The target is a DUF1659 domain-containing protein from Lactobacillus, with the sequence: MAFEKLSQSVQFNYVNEGKYGKNGKTREYKNVKFDAGADQLLTVGGALSNLMGDELGKATLITKHAIKKD

The starting binder is a nanobody, numbered sequentially along its chain: QVQLVESGGGLVQPGGSLRLSCAASGSDFRNSIMGWYRQAPGKQRELVAHIVGDLMTGYADSVKGRFTISRDNAKNTVYLQMNSLKPEDTAVYYCNEIQLPFGPGSYTGEGSKVSWGQGTQVTVSS

Backbone model:
Amino acid sequence: MAFEKLSQSVQFNYVNEGKYGKNGKTREYKNVKFDAGADQLLTVGGALSNLMGDELGKATLITKHAIKKD
Amino acid sequence: QVQLVESGGGLVQPGGSLRLSCAASGSDFRNSIMGWYRQAPGKQRELVAHIVGDLMTGYADSVKGRFTISRDNAKNTVYLQMNSLKPEDTAVYYCNEIQLPFGPGSYTGEGSKVSWGQGTQVTVSS
Repeated sequence: MAFEKLSQSVQFNYVNEGKYGKNGKTREYKNVKFDAGADQLLTVGGALSNLMGDELGKATLITKHAIKKD
Repeated sequence: QVQLVESGGGLVQPGGSLRLSCAASGSDFRNSIMGWYRQAPGKQRELVAHIVGDLMTGYADSVKGRFTISRDNAKNTVYLQMNSLKPEDTAVYYCNEIQLPFGPGSYTGEGSKVSWGQGTQVTVSS
């Protein structure tokens, strides 16, 4: 039995309660390469934080797998 | 120094299409976040789309399914294909580059460098 990755996305949640409220603003990026590293993703999230002026709160990697029979 | 030159804006009818181009020079094009932002009169500048090297892409909810960002590494050029245009898409569209830092990552964006183009007008009107 094996898992096979089908797709991957990352969600960055940005914190600014006055601007976005308590839940923040989530920005989703799709077609994330399967070998993307956590440090690489957080570096991107931080660069976007610098551009937008909003603090990066959390990042979530979402990976979809097929469950292969054998 | 990084220079960004947008082109491809213009006047188009609702439902029409345009393709914007952003030529980058002086950039480490493969180690950057390239993007399109737009600003309508009286509104704040807003994200339209990002492409991060070959790593990933992202879109604002208002343009998903209608706009496609892409890149040509040989020409150091980013494109925005805009289909099914609506009057609400009327704005000045800006190309943007964020040069990513080398070395250990920073969650605060320390070491990143931001550049903007001059903008290109897109008008969607009958």

All structures and effects on binding come from comparing computed predictions, not from measurements.

The first step makes two substitutions in the binder, G58Y in CDR2 and T108A in CDR3, and the pair is predicted to be favorable for binding. Glycine, having no side chain, only grazes target E28 and Y29, whereas the new tyrosine lies against R27 and Y29 on that strand. Binder V52 also reaches target Y29, while position 108 stays peripheral. The added ring is the likelier source of the gain, though it is not tested alone. Both substitutions are carried forward.

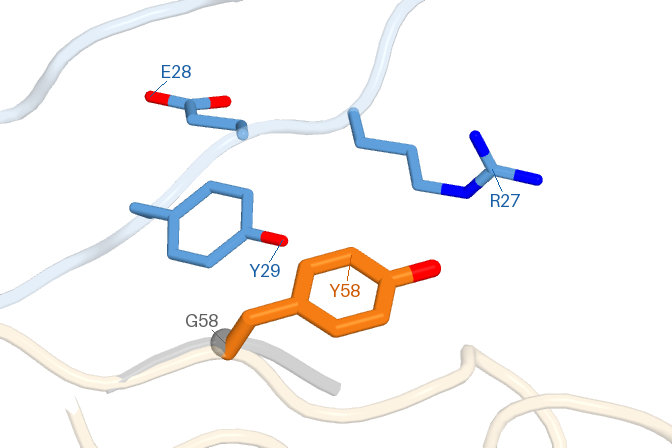
G58Y beside target R27, E28 and Y29, with the old residue in gray, the new one in orange and the target's residues in blue. In every panel, a dashed line is a polar contact in that particular model; the discussion ignores those that don't recur across predictions.

After T57I and G103Y, predicted binding is about unchanged. Binder residue 57 hydrogen bonds to target K30 backbone to backbone, which isoleucine does as readily as threonine. Binder Y103 finds no lasting partner on the target. Neither substitution is kept.

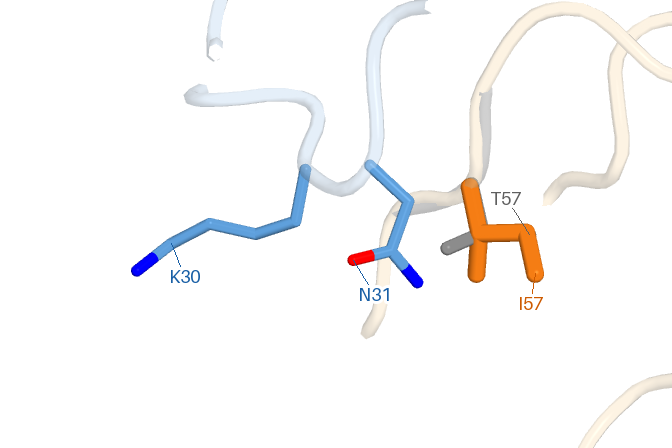
T57I beside target K30 and N31.

The next variant carries N96I and P101I in CDR3, and its modelled binding is on par with that of the best design so far. Binder I96 makes fuller contact with target L51, but I101 draws away from target T43, where the proline rested. Gains and losses may cancel, and the variant is set aside.

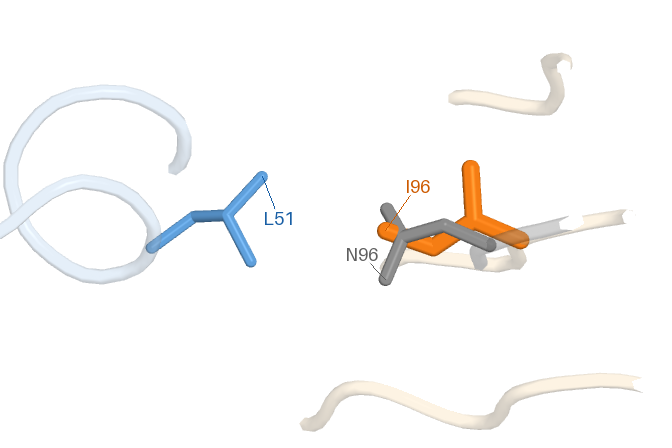
N96I beside target L51.

When V52H with T57M is compared with the best design so far, the existing design has a large predicted advantage. Binder V52 sits against target Y29 and V44, but histidine only brushes V44, and binder M56 loses target F12 and L41. Since M57 retains its backbone hydrogen bond, the likelier fault is a larger, polar ring in a nonpolar site.

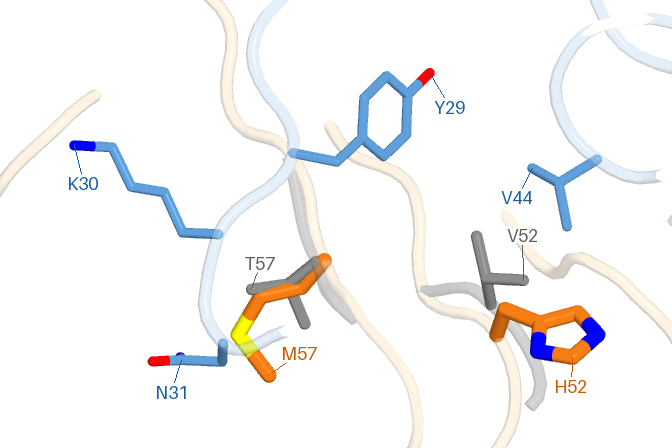
V52H and T57M with target Y29, K30, N31 and V44.

The combination of V52Y and M56F is predicted to be unfavorable for binding. Binder Y52 keeps target V44 but loses Y29, and F56 misses target F12 and L41, which the flexible methionine reached. Binder L55 also trades its backbone bond to target K33 for one to N31. Two rigid rings appear to fit this part of CDR2 poorly, and both are dropped.

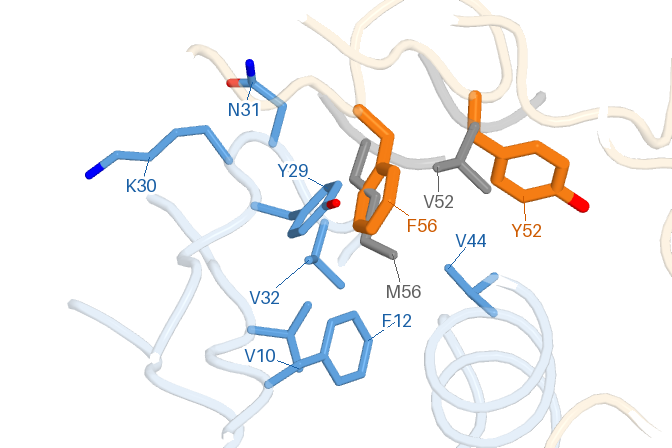
V52Y and M56F among target V10, F12, Y29, V32 and V44.

After D54L in CDR2, computed binding improves. The contacts do not explain why: the aspartate only skims target K33, the leucine has no steady partner, and neighboring binder L55 loses its contacts with target K33, A36 and Q40. D54L joins the best design so far.

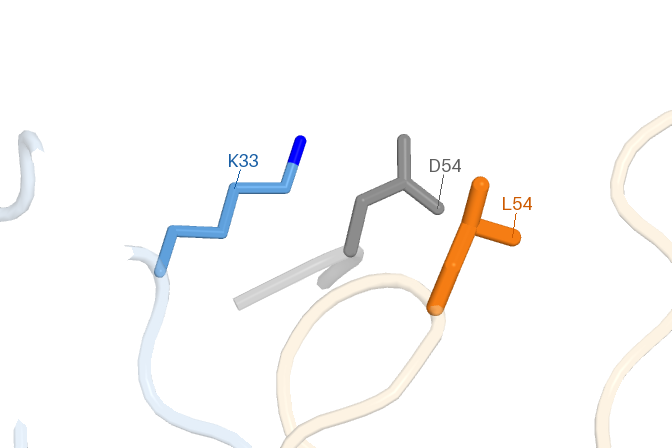
D54L near target K33.

For the Y58D variant, predicted binding is far weaker than that of the best design so far. The binder can no longer be placed on the target with confidence. Although a negative charge might seem a good match for target R27, the short aspartate cannot cover R27 and Y29 as a ring does, suggesting that broad contact matters more than charge here. The tyrosine stays.

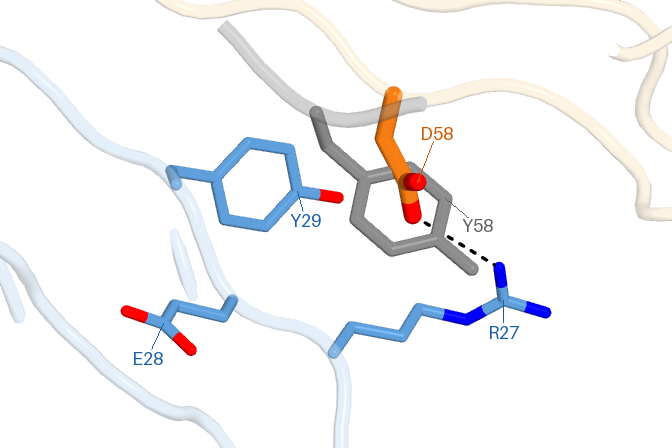
Y58D beside target R27, E28 and Y29.

Between Y58E with G109N and the best design so far, the prediction strongly favors the existing design. Again no reliable binding arrangement emerges. This agrees with the aspartate result, although replacing binder G109, which lies close to the target helix at G46, A47 and N50, may also contribute.

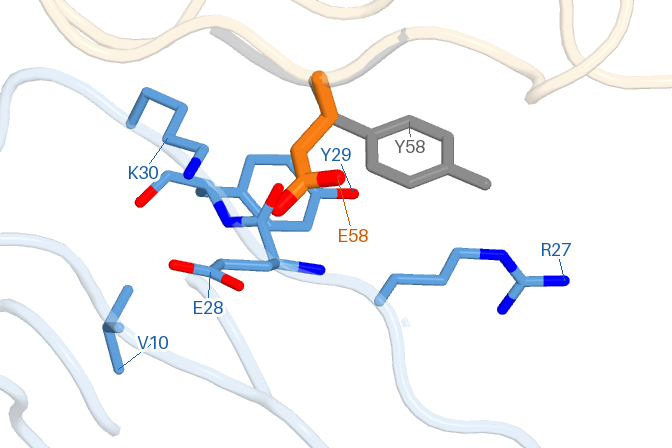
Y58E, overlaid on the earlier design's pose, near target R27, E28 and Y29.

Together, T57K, I98V, P101S and Y107A are predicted to favor binding. Binder K57 preserves the backbone bond to target K30, and the other three substitutions shrink CDR3 side chains. V98 now touches target A47 as well as L51, A107 still meets target L42, and S101 largely lets go of target T43. Binder H50, N96 and F102 gain contacts with target L48, L51 and T43, respectively. A less bulky loop may settle more closely on the helix, but no single substitution can be credited. All four are carried forward.

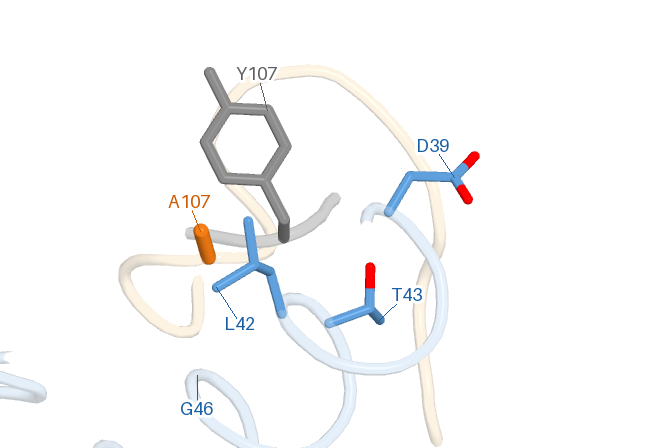
Y107A with target D39, L42, T43 and G46.

Following A108S, expected binding is essentially the same. Either small side chain only grazes target G46, so the added hydroxyl seems to have little to act on. The alanine is retained.

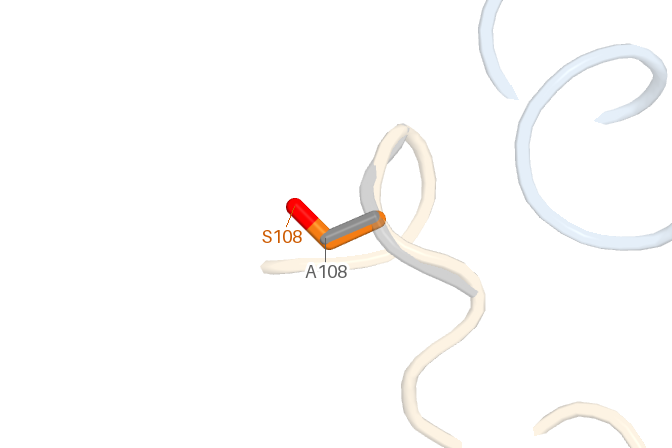
A108S, with no target residue near enough to be drawn.

A variant combining Y58M, V98Q, L100Y and G109L is predicted to bind far more weakly than the best design so far. Binder M58 still lies along the target strand, Y100 adds target A47 and L109 rests on target N50. However, Q98 loses target A47, and binder I33, N96 and S106 lose interactions with target V44, L51 and T43. Larger side chains may displace CDR3 along the helix, and the missing ring at binder position 58 may add to the cost. None is kept.

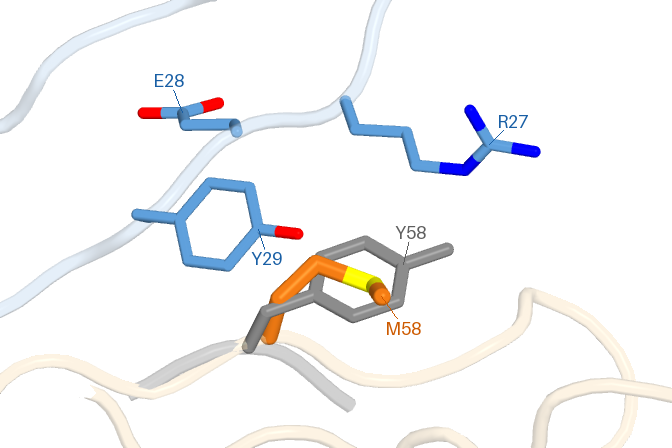
Y58M beside target R27, E28 and Y29.

Set against the best design so far, the combination of I33W, H50W, M56S and G109Q is at a large predicted disadvantage. With no dependable model of the complex, only the old contacts offer clues. Binder I33 rests on target V44 and L48, H50 hydrogen bonds to target Y29, and M56 covers target Y29 and V32. Two tryptophans could crowd this region while serine leaves a gap, but their effects cannot be separated. The variant is discarded.

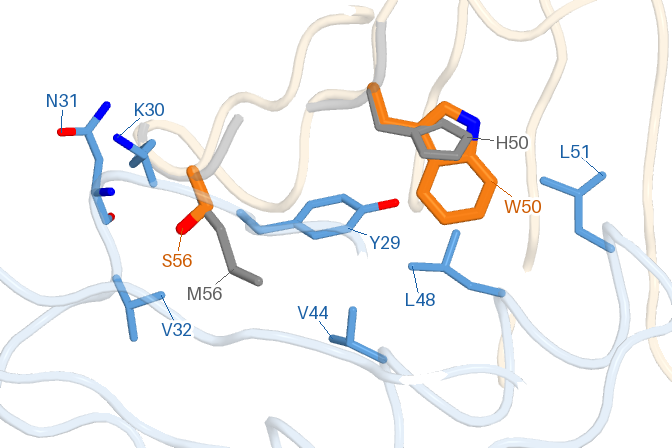
H50W and M56S, overlaid on the earlier design's pose, with target Y29, V32, V44 and L48.

Y58F is predicted to be neutral for binding. Phenylalanine lies against target R27 and Y29 just as tyrosine does. Because only the hydroxyl is removed, this step suggests that the ring does the useful work. The design keeps Y58.

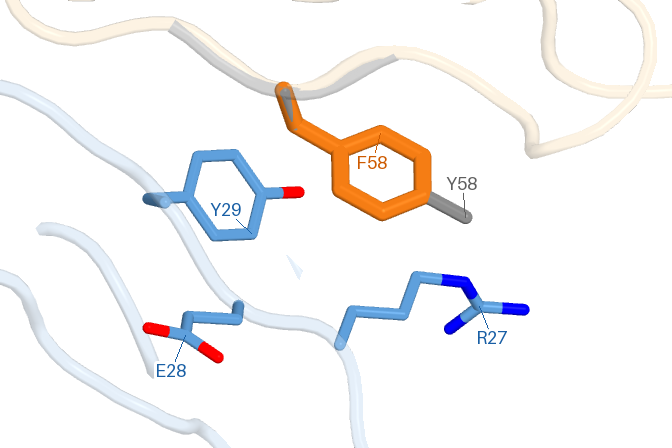
Y58F beside target R27, E28 and Y29.

After V98P, modelled binding falls sharply. The valine contacts target A47 and L51, whereas the proline variant has no well-defined position on the target. Proline restricts the backbone and lacks an amide hydrogen, so it may distort the base of CDR3. The valine stays.

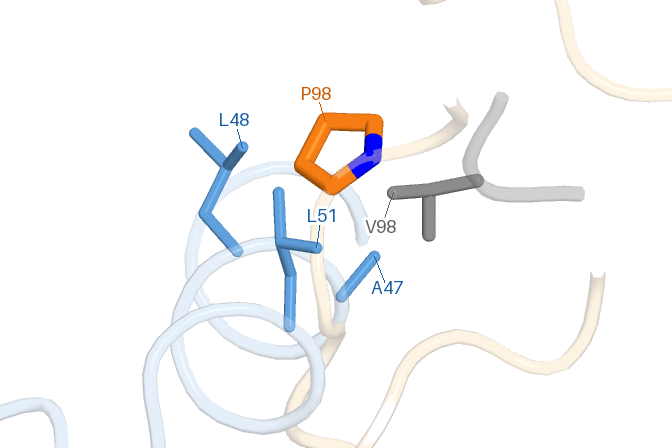
V98P, overlaid on the earlier design's pose, near target A47, L48 and L51.

The variant with Y58L, N96R, S106R and A107S has much weaker predicted binding than the best design so far. Binder L58 still touches target R27 and Y29, and R96 adds a hydrogen bond to the backbone of target L51. Yet R106 loses the serine's hydrogen bond to target T43, S107 leaves target L42, and the backbone bonds from binder K57 to target K30 and binder S112 to target N50 disappear. These scattered losses probably outweigh the gains, and the set is rejected.

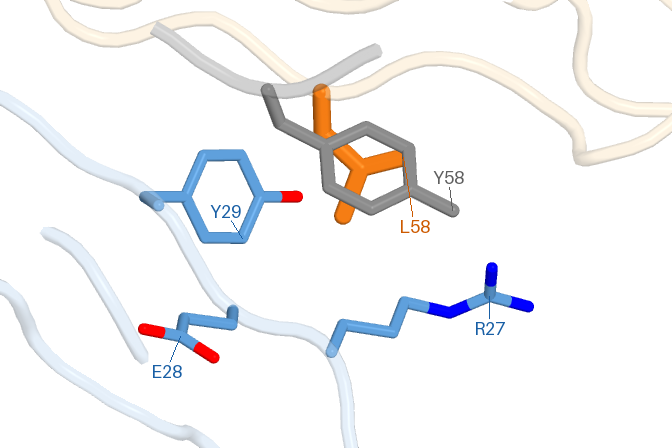
Y58L beside target R27, E28 and Y29.

Weighing Y58V, S101Q, S106E and V114N against the best design so far gives the existing design a wide predicted lead. The variant cannot be positioned reliably. It gives up the ring on the target strand, the serine bonded to target T43 and a nonpolar partner for target L51, and any of these losses could be responsible.

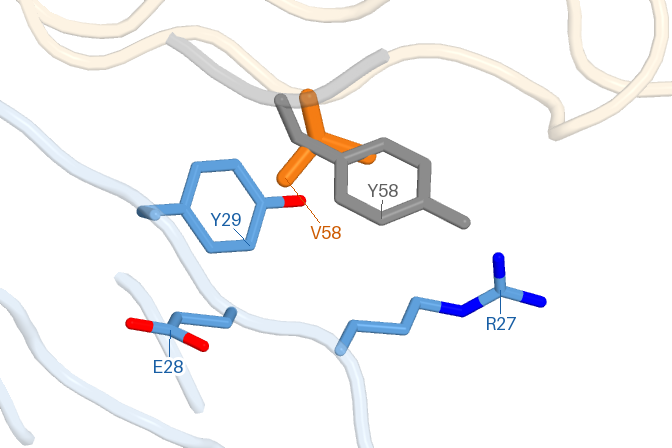
Y58V beside target R27, E28 and Y29.

S112I is predicted to be highly unfavorable for binding. The serine hydrogen bonds to target N50 through both side chain and backbone. Isoleucine keeps the contact with target A47 but loses this bonding, and binder V98, L100 and S106 slip from their packing on target A47, V44 and T43. A small polar residue here appears to hold much of CDR3 in place, and the serine remains.

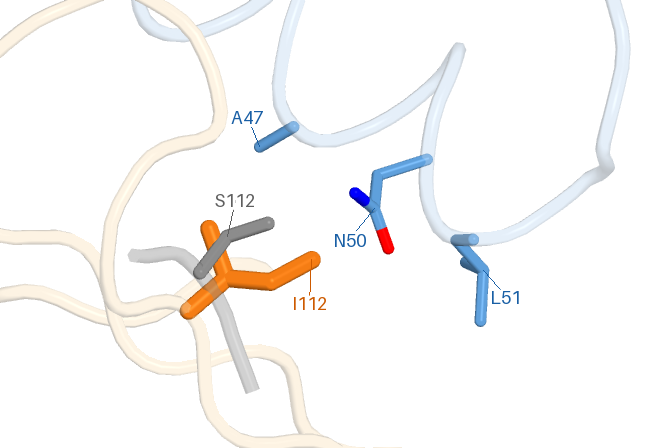
S112I with target A47, N50 and L51.

With H50I and S106N, computed binding is greatly reduced, and the binder's placement becomes uncertain. Both original residues make hydrogen bonds, H50 to target Y29 and S106 to target T43. An isoleucine side chain cannot replace the first, and asparagine may have the wrong reach for the second. Their shares of the loss are unknown, and neither is adopted.

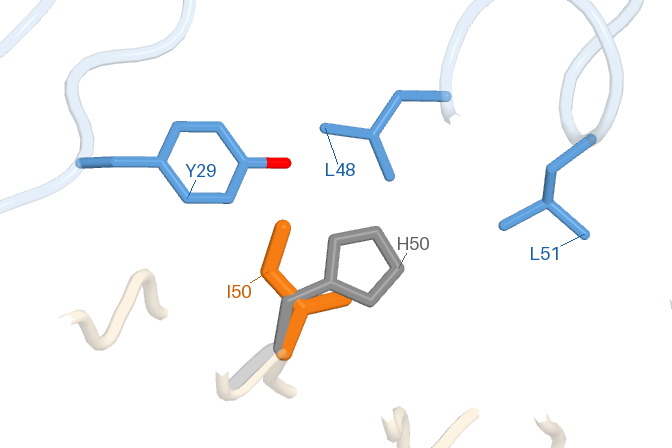
H50I, overlaid on the earlier design's pose, with target Y29, L48 and L51.

A variant bearing G109A, S112T, K113L and V114P is expected to bind more weakly than the best design so far. Binder A109 and T112 make backbone hydrogen bonds with target N50, P114 rests on target N50 and L51, and position 113 stays out of contact. However, the side-chain bond from binder residue 112 to target N50 is gone, as is its contact with target A47, and binder S106 releases target T43. These losses plausibly explain the decline, and the variant is not kept.

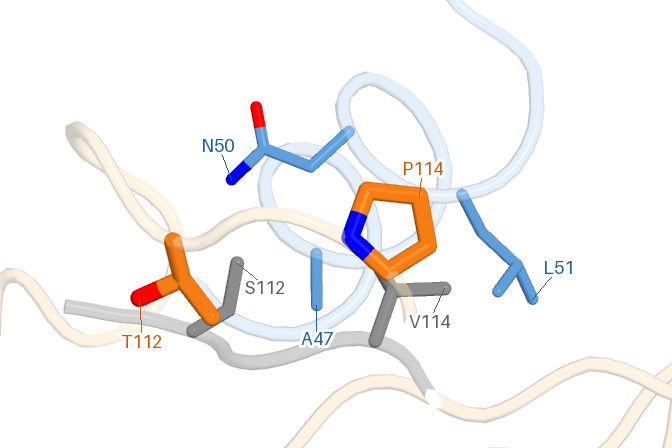
S112T and V114P with target A47, N50 and L51.

The best design overall carries D54L, T57K, G58Y, I98V, P101S, Y107A and T108A. It is predicted to bind far better than the starting nanobody, with a confidently modelled interface. Its sequence is: QVQLVESGGGLVQPGGSLRLSCAASGSDFRNSIMGWYRQAPGKQRELVAHIVGLLMKYYADSVKGRFTISRDNAKNTVYLQMNSLKPEDTAVYYCNEVQLSFGPGSAAGEGSKVSWGQGTQVTVSS

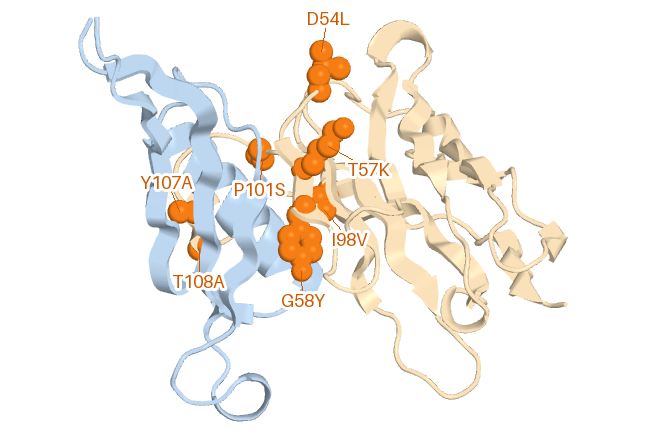
The final complex, with the target in pale blue, the binder in pale orange and the side chains that differ from the start as orange spheres.

The predictions favor a binder that holds two adjoining surfaces of this target. Along target R27 to V32, they favor an aromatic ring at binder position 58, either tyrosine or phenylalanine, and a backbone hydrogen bond from position 57, which several side chains can support. Binder H50, V52 and M56 are best retained as a hydrogen-bonding ring, a compact nonpolar residue and a flexible nonpolar one, although each was replaced only alongside other changes. Leucine is preferred to aspartate at binder position 54 for reasons the contacts do not reveal.

Along the target helix, the predictions favor modest nonpolar side chains at binder positions 33, 98, 100 and 114 against target V44, A47, L48 and L51, with the binder's Y37, N96 and W116 also surrounding L51. Serines at binder positions 106 and 112 supply hydrogen bonds to target T43 and N50, the evidence being most direct for 112. In the binder, the predictions argue against an acidic residue at 58, proline at 98 and a bulky nonpolar residue at 112, and, less directly, against enlarging several of the central interface side chains at once.